Side-chain replacements in a nanobody against PqqD

The target is the pyrroloquinoline quinone biosynthesis peptide chaperone PqqD from Burkholderiales.

Target sequence: MNSVSVQRLLELKPALSSLYRLQYEAVQQSWVLLYPEGMVRLNGPASEILCCCDGQRSVKQVIRELQERFDKSDLHDDICNFVRHAYERGWIS

Starting nanobody, numbered sequentially along the chain: EVQLVESGGGLVKPGGSLRLSCAASGFTLSSSVMAWFRQAPGKEREFVSAIVNNNITAYADSVKGRFTISRDNAKNSLYLQMNSLRAEDTAVYYCARNDKSPSSLPASSFDYWGQGTLVTVSS

Folding the sequences together gives this model.
């Protein structure tokens, strides 16, 4: 994944891997990523990005939508970096 | 104008089933994060379930395995199938829309609410 160009990355349509499940913890008002042997607690930015990963939206679309929703224009690099890491960890495919 | 209208509430015996509907107008339901909340008498409004997108749904622990959230994009409607109902499920159920954050599900994140439909589970 680290060798994939930004242009190639932007065209991918990430979806949560079948080994992982997003679960909302209502008492803590936060998301966790569950897998067979444990869980990962997600921070705000991570959960915002992963909740957009539905296999239908490209990374380019995810960036555009999150920038629109939060009225920002500077999320491109952060989202690309997160998505690369999520692919490397096997969270998305 | 945005409107959310719940229906399908009623009286049901424990162990029974109900299906709640929420008809949305003034926006495309599939473009928003939609949720069900409920409020029992004398208690705070609590999260029940949300549909974030086609692949991601969320449930409160108390309803997981018994309730299923779904939507029908052609009818612009949200549903809550409630099975194995218990007395503790008695509450007014609200349909709500979050147009801001795809991952924020506390009640304060929802900008539009229906007027609610009463569900009573009683023997």
């Amino acid at each position: 994944m680290n060798s994939v160009s930004v242009q190639r990355l932007l065209e991918l349509k990430p979806a949560l891997s079948s080994l992982y499940r997003l679960q909302y913890e209502a008492v803590q008002q936060s998301w966790v990523l569950l897998y067979p042997e444990g869980m990962v607690r997600l921070n705000g930015p991570a959960s915002e990005i992963l909740c957009c990963c539905d296999g239908q939206r490209s990374v380019k679309q995810v960036i555009r939508e999150l920038q629109e929703r939060f009225d920002k224009s500077d999320l491109h690099d952060d989202i690309c970096n997160f998505v690369r890491h999520a692919y490397e960890r096997g969270w998305i495919s | 104008e945005v409107q959310l209208v719940e229906s399908g509430g009623g009286l049901v015996k424990p162990g029974g089933s109900l299906r709640l509907s929420c008809a949305a107008s003034g926006f495309t339901l599939s473009s928003s994060v939609m949720a069900w909340f409920r409020q029992a008498p004398g208690k705070e409004r609590e999260f029940v379930s949300a549909i974030v997108n086609n692949n991601i749904t969320a449930y409160a622990d108390s309803v997981k395995g018994r309730f299923t959230i779904s939507r029908d994009n052609a009818k612009n409607s949200l549903y809550l199938q409630m099975n194995s109902l218990r007395a503790e499920d008695t509450a007014v159920y609200y349909c709500a829309r979050n147009d801001k954050s795809p991952s924020s599900l506390p009640a304060s994140s929802f900008d539009y609410w229906g007027q609610g439909t009463l569900v009573t589970v009683s023997s």

All structures, and all gains or losses in binding, are computed rather than measured.

Round 1 makes the replacements V52L, N53H, D99E and S101D in the nanobody. Val52 rests against target Trp31 and Cys51, Asn53 hydrogen-bonds to that cysteine's backbone, Asp99 grazes target Arg69, and Ser101 hydrogen-bonds to target Glu48. Against the incumbent, here the starting design, the variant loses heavily on predicted affinity. No reliable complex emerges. Repulsion between the new Asp101 and target Glu48 is one plausible cause.

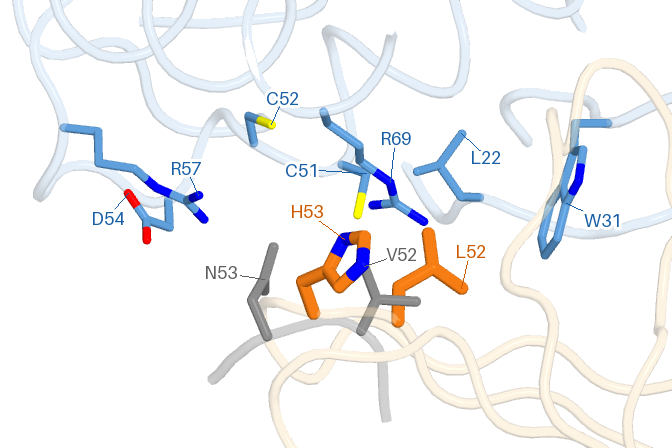
V52L and N53H near target Trp31, Cys51 and Asp54, with old side chains gray, new ones orange and target residues blue. Throughout, dashed lines are the polar contacts of just the one model drawn; the text goes by what most predictions agree on, which may be fewer bonds.

Round 2 tries N55Y, T57G, A58S and P102N. Asn55 bonds to the backbone of target Asp54, Thr57 brushes target Leu22, Ala58 meets target Tyr24 and Trp31, and Pro102 nestles among target Glu48, Cys52, Leu66 and Arg69. Checked in silico, the set looks like a large downgrade. Its placement is uncertain, but short polar groups at 58 and 102 may be poor substitutes for nonpolar packing.

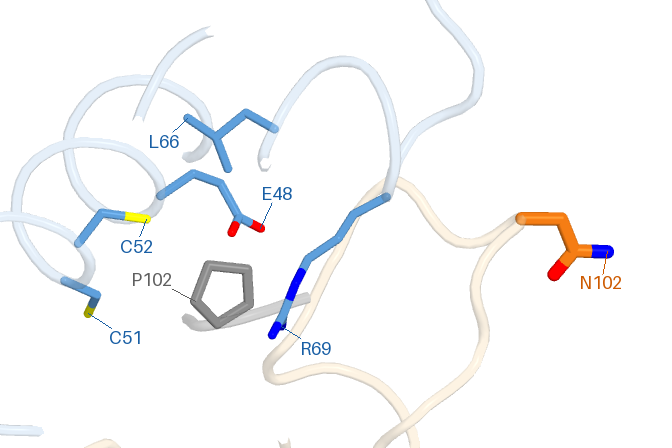
P102N laid onto the incumbent's pose, near target Glu48, Cys52, Leu66 and Arg69.

Round 3 combines A58F, S101M, S103F and P106Q. Ala58 adjoins target Tyr24, and Pro106 target Gln29. Both CDR3 serines hydrogen-bond to target Glu48, with Ser103 also bonding to target Trp31 and Ser47. In terms of predicted binding, this is a long step backward. The model finds no convincing fit, perhaps because two hydroxyls are lost and bulky rings crowd closely packed sites.

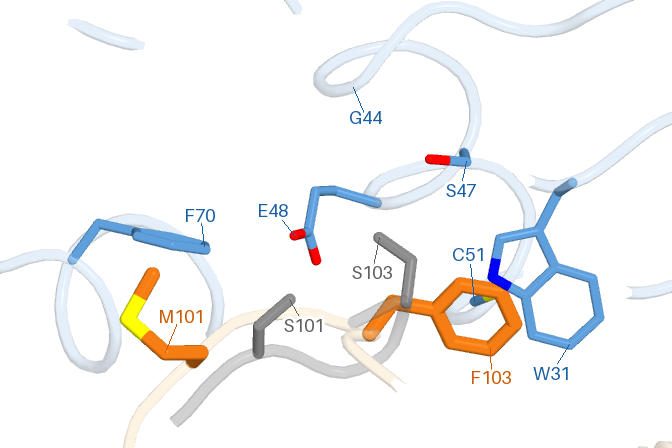
S103F and S101M laid onto the incumbent's pose, near target Trp31, Ser47, Glu48 and Phe70.

Round 4 makes K100R and P102K in CDR3. Lys100 just reaches target Arg69, while Pro102 lies against target Glu48, Cys52, Leu66 and Arg69. Against the incumbent, the pair wins on predicted affinity and is carried forward. Lys102 keeps contact with target Cys52 and Arg69 and gains a backbone hydrogen bond to target Glu48. Proline has no amide hydrogen to donate, so freeing this backbone may explain the gain. It comes despite Lys102 approaching the positive target residues Arg57 and Arg69, and despite binder Asn55 losing its hydrogen bond.

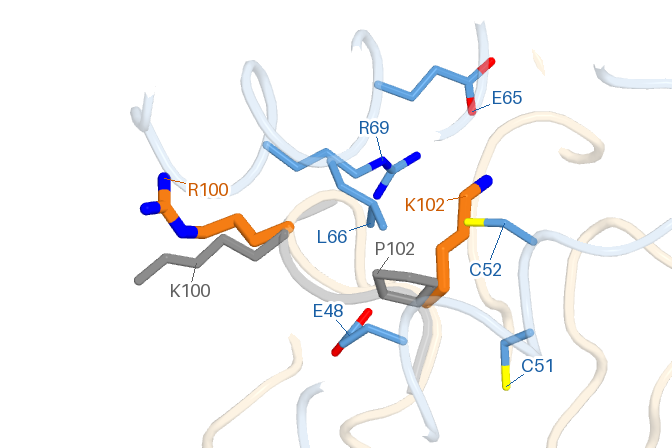
P102K and K100R near target Glu48, Cys52 and Arg69.

Round 5 introduces N54Y, D99W, S101K and S103D. Asn54 has no lasting contact, Asp99 now shares a backbone hydrogen bond with target Arg69, and both serines bond to target Glu48. Checked in silico, the variant looks like a severe downgrade. No dependable pose results, and an acid at 103 would probably repel the glutamate that serine engages.

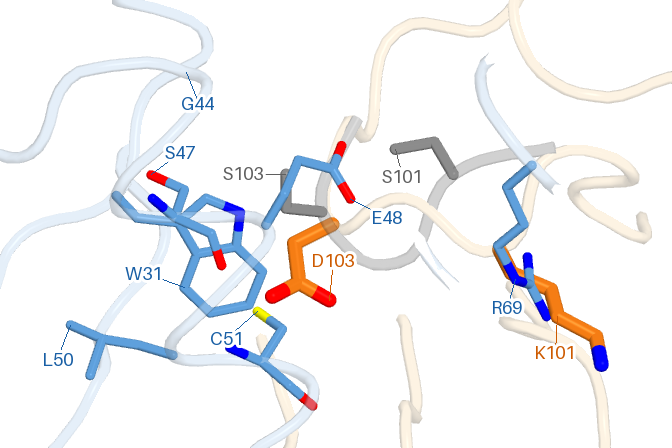
S103D and S101K laid onto the incumbent's pose, near target Trp31, Ser47 and Glu48.

Round 6 pairs D99P with L105D. Asp99 has its backbone bond to target Arg69, and Leu105 lies against target Tyr24 and Trp31. In terms of modelled binding, the pair falls far behind the incumbent. The complex is unresolved, but burying a carboxylate against two aromatic rings is likely to be costly, and proline may distort CDR3.

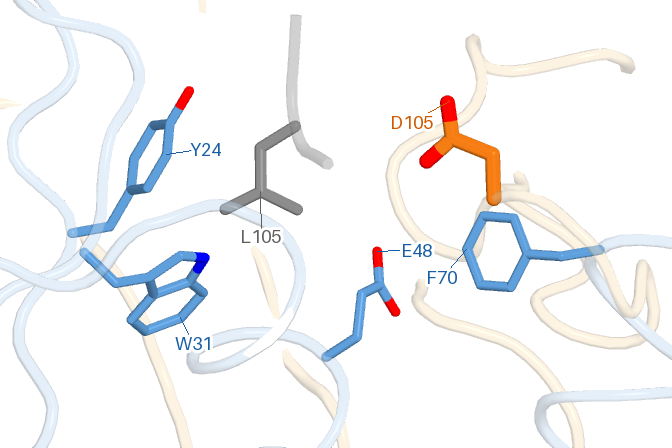
L105D laid onto the incumbent's pose, near target Tyr24 and Trp31.

Round 7 tests I56Y, R100Y, L105M and P106I. Ile56, in CDR2, fits among target Leu22, Trp31 and Cys51. Arg100 skims target Arg69 and Phe70, Leu105 covers target Tyr24 and Trp31, and Pro106 meets target Gln29. Against the incumbent, the variant loses by a wide margin on computed affinity. It has no trustworthy pose, which may mean that the surface around target Trp31 selects for shape as well as hydrophobicity.

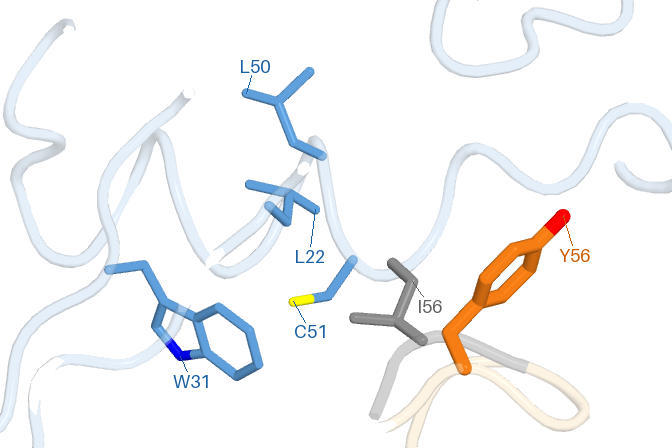
I56Y laid onto the incumbent's pose, near target Leu22, Trp31 and Cys51.

Round 8 brings S31Q, V52T, D99A and S101T. Ser31 and Asp99 have backbone bonds to target Arg69, Val52 contacts target Trp31 and Cys51, and Ser101 bonds to target Glu48. In silico, this looks like a major downgrade. The binding geometry is unclear. Threonine resembles valine in shape, but at 52 its hydroxyl may go unsatisfied against a nonpolar surface.

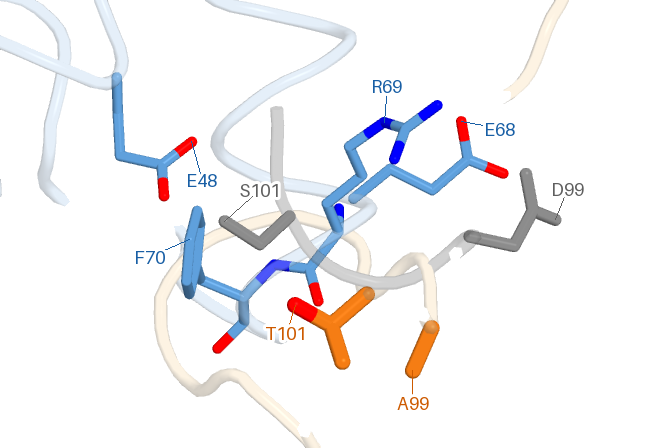
S101T and D99A laid onto the incumbent's pose, near target Glu48, Arg69 and Phe70.

Round 9 makes N54Y, I56V, R100T and S101I. Asn54 has no regular partner, Ile56 touches target Leu22, Trp31 and Cys51, Arg100 brushes target Arg69 and Phe70, and Ser101 bonds to target Glu48. For predicted binding, this is a large step backward. No pose is well supported, although shortening residue 56 and removing the hydroxyl at 101 could both contribute.

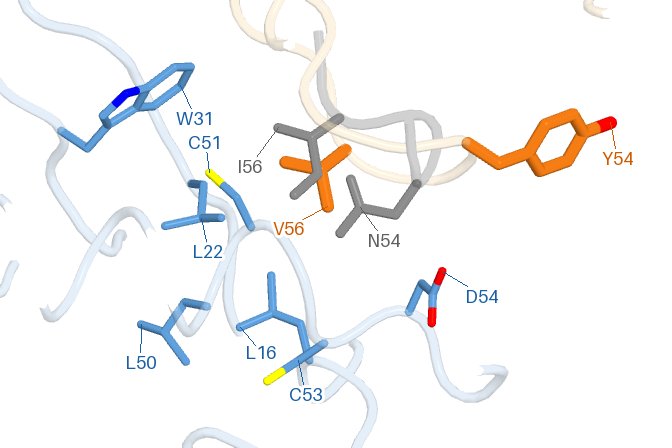
I56V and N54Y near target Leu22, Trp31, Cys51 and Asp54.

Round 10 changes CDR1 with L29G and S31Y. Leu29 makes no consistent target contact, and Ser31 has a backbone bond to target Arg69. Against the incumbent, the pair loses heavily on predicted affinity. The model cannot place it reliably, and the known contacts do not explain why. Glycine might loosen the loop by removing an inward-facing anchor.

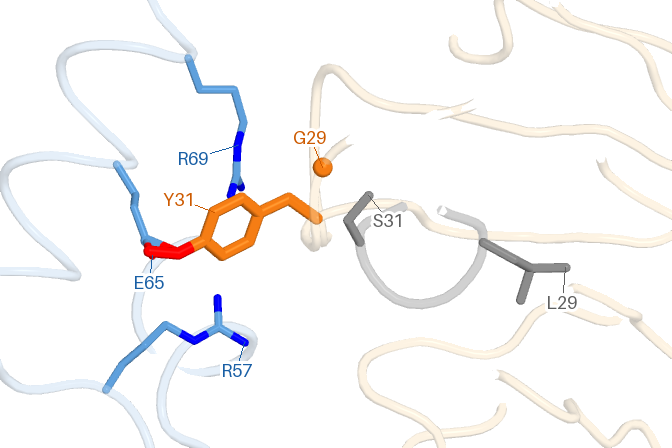
S31Y and L29G near target Arg57, Glu65 and Arg69.

Round 11 tries D99N, R100H, S101R and S103G. Asp99 and Arg100 border target Arg69, both serines bond to target Glu48, and Ser103 also presses against target Trp31 and Ser47. Checked in silico, the set looks like a steep downgrade. No credible complex forms, possibly because both hydroxyls that hold the glutamate are gone.

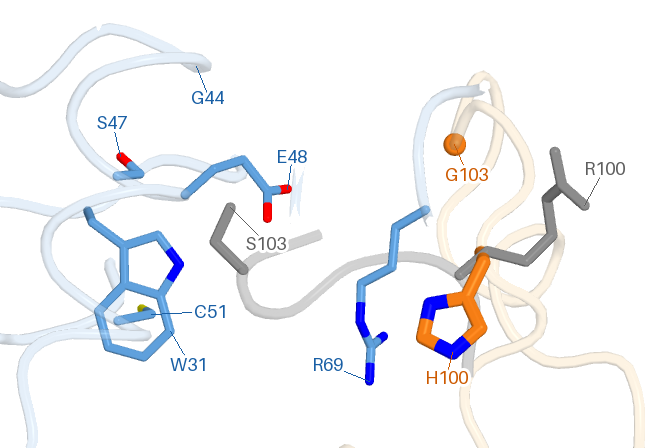
S103G and R100H laid onto the incumbent's pose, near target Trp31, Glu48 and Arg69.

Round 12 combines N54I, T57F, D99W and S103H. Asn54 lacks a steady partner, Thr57 grazes target Leu22, Asp99 has a backbone bond to target Arg69, and Ser103 bonds to target Trp31 and Glu48. In terms of expected binding, this is a major retreat from the incumbent. His103 still bonds to both partners, but binder Ser101 and Lys102 lose their bonds to target Glu48, and Trp99 loses hold of target Arg69. Ile54 and Phe57 add no contacts. The larger histidine may disturb its neighbors, a cost that new packing of Lys102 against target Phe70 apparently cannot repay.

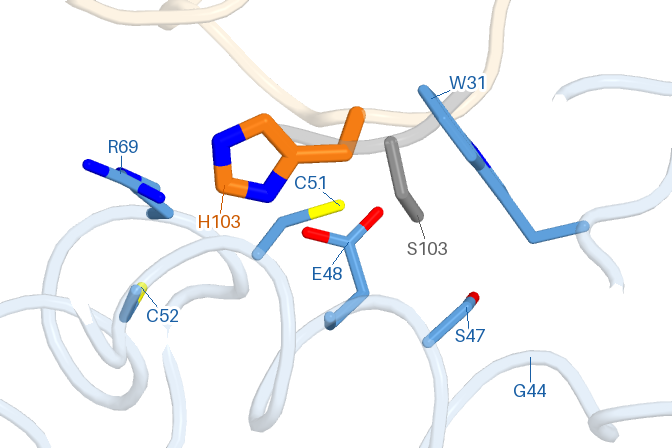
S103H near target Trp31, Glu48 and Cys51.

Round 13 introduces V52W, S103Y, L105Y and P106S. Val52, Ser103 and Leu105 all contact target Trp31, and Pro106 rests on target Gln29. Against the incumbent, the variant loses badly on modelled affinity. Its pose is undetermined, but three added aromatic side chains probably overfill the space around that tryptophan.

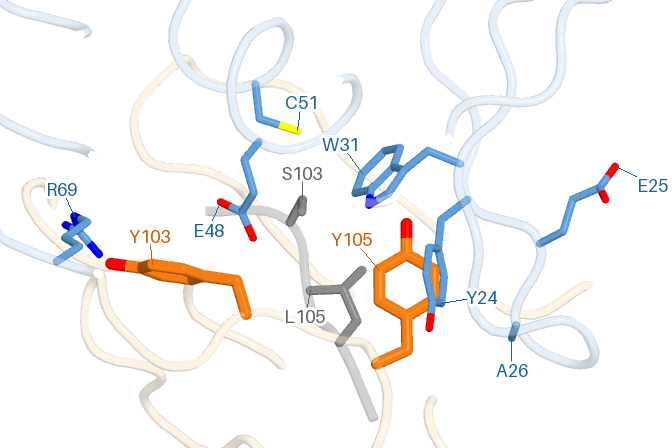
S103Y and L105Y laid onto the incumbent's pose, near target Tyr24, Trp31 and Glu48.

Round 14 tests N53S, R100Q, S104G and P106A. Asn53 has no stable contact in this incumbent, Arg100 skims target Arg69 and Phe70, Ser104 brushes target Glu48, and Pro106 meets target Gln29. In silico, the variant looks like a large downgrade. It yields no reliable pose, which such modest contacts hardly explain. Adding glycine while removing proline may leave CDR3 too flexible.

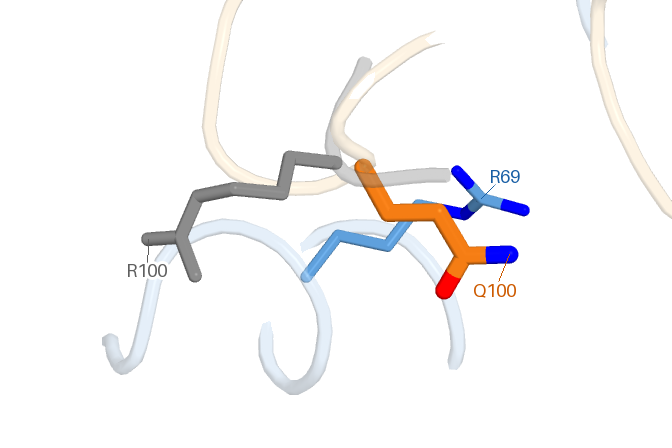
R100Q laid onto the incumbent's pose, near target Arg69.

Round 15 makes V33A, T57E, D99T and K102L. Val33 has no lasting target contact, Thr57 grazes target Leu22, and Asp99 has its backbone bond to target Arg69. Lys102 touches target Cys52 and lies near the charges of target Arg57 and Arg69. In terms of predicted binding, the set is an improvement, and it becomes the incumbent. Leu102 keeps the backbone bond to target Glu48 and settles against target Cys51. Ala33 and Glu57 have no steady partners, and Thr99 only skims target Arg69, to which binder Arg100 gains a backbone bond. Relief of charge repulsion at 102 is a likely contributor, though it is not tested alone.

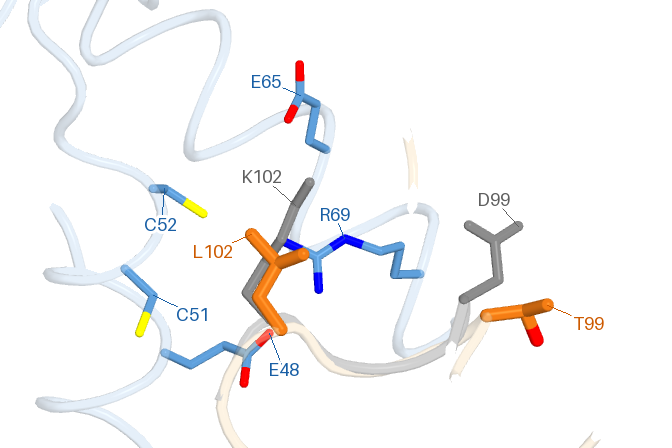
K102L and D99T near target Glu48, Cys51 and Arg69.

Round 16 brings S31Y, T99D, R100K and D111K. Ser31 and Asp111 have no steady contacts in this incumbent, Thr99 skims target Arg69, and Arg100 hydrogen-bonds to that arginine and forms a salt bridge with target Asp71. Checked in silico, the set looks like an upgrade and is kept. Tyr31 lies against target Arg57 and makes a backbone bond to target Arg69, while binder Asn53 gains a hydrogen bond to target Asp54. Lys100 trades the polar contacts for packing against target Phe70, Asp99 remains peripheral, and Lys111 finds no regular partner. The new contacts at 31 and 53 may outweigh the lost salt bridge. Tolerance of S31Y here points to L29G as the trouble in round 10, although the surrounding sequences differ.

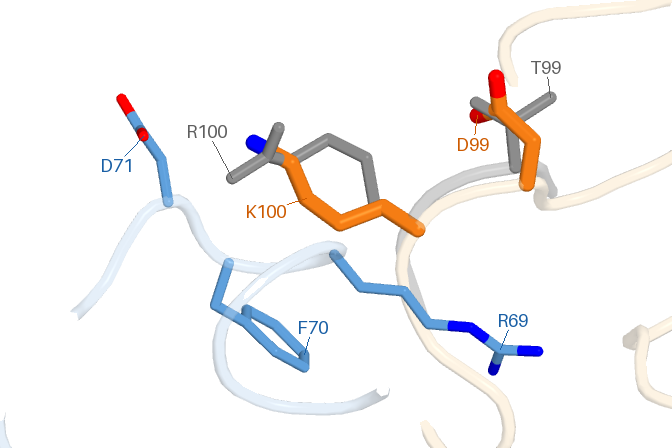
R100K and T99D near target Arg69, Phe70 and Asp71.

The round 16 design is the best overall, with a confidently modelled interface and far better predicted binding than the start. It carries S31Y, V33A, T57E, P102L and D111K, positions 99 and 100 having returned to their original residues.

Final sequence: EVQLVESGGGLVKPGGSLRLSCAASGFTLSYSAMAWFRQAPGKEREFVSAIVNNNIEAYADSVKGRFTISRDNAKNSLYLQMNSLRAEDTAVYYCARNDKSLSSLPASSFKYWGQGTLVTVSS

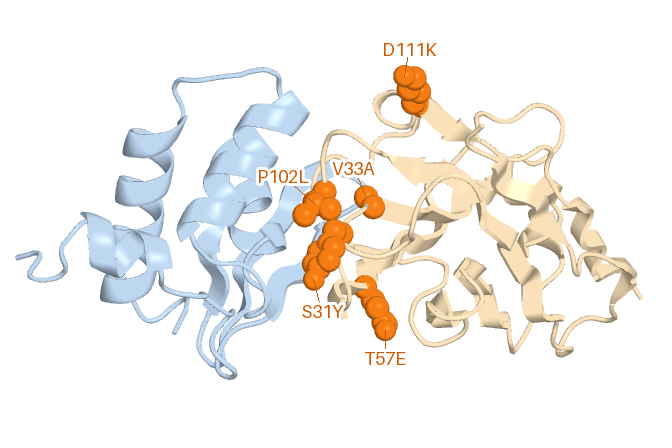
The final complex, with the target pale blue, the binder pale orange and side chains that differ from the start as orange spheres.

The predictions favor a binder that fits compact nonpolar side chains around target Trp31 and nearby Leu22, Tyr24 and Cys51. Binder Val52, Ile56, Ala58 and Leu105 do this, flanked by framework Phe47 on target Tyr24 and by Pro106 on target Gln29. They also favor small hydroxyl groups at binder positions 101 and 103 to hold target Glu48. Between them, an uncharged aliphatic residue such as leucine at 102 offers both packing and a backbone hydrogen bond. At the rim, binder Tyr31, Asn53 and Lys100 engage target Asp54, Arg57, Arg69 and Phe70.

Because replacements always come in groups, the cautions for single positions are inferences. The predictions disfavor replacing either of those serines, putting acids beside target Glu48, adding bulk or polarity around target Trp31, and introducing glycine into the loops. Positive charge at binder position 102, near the target's arginines, appears tolerable but less suitable than leucine.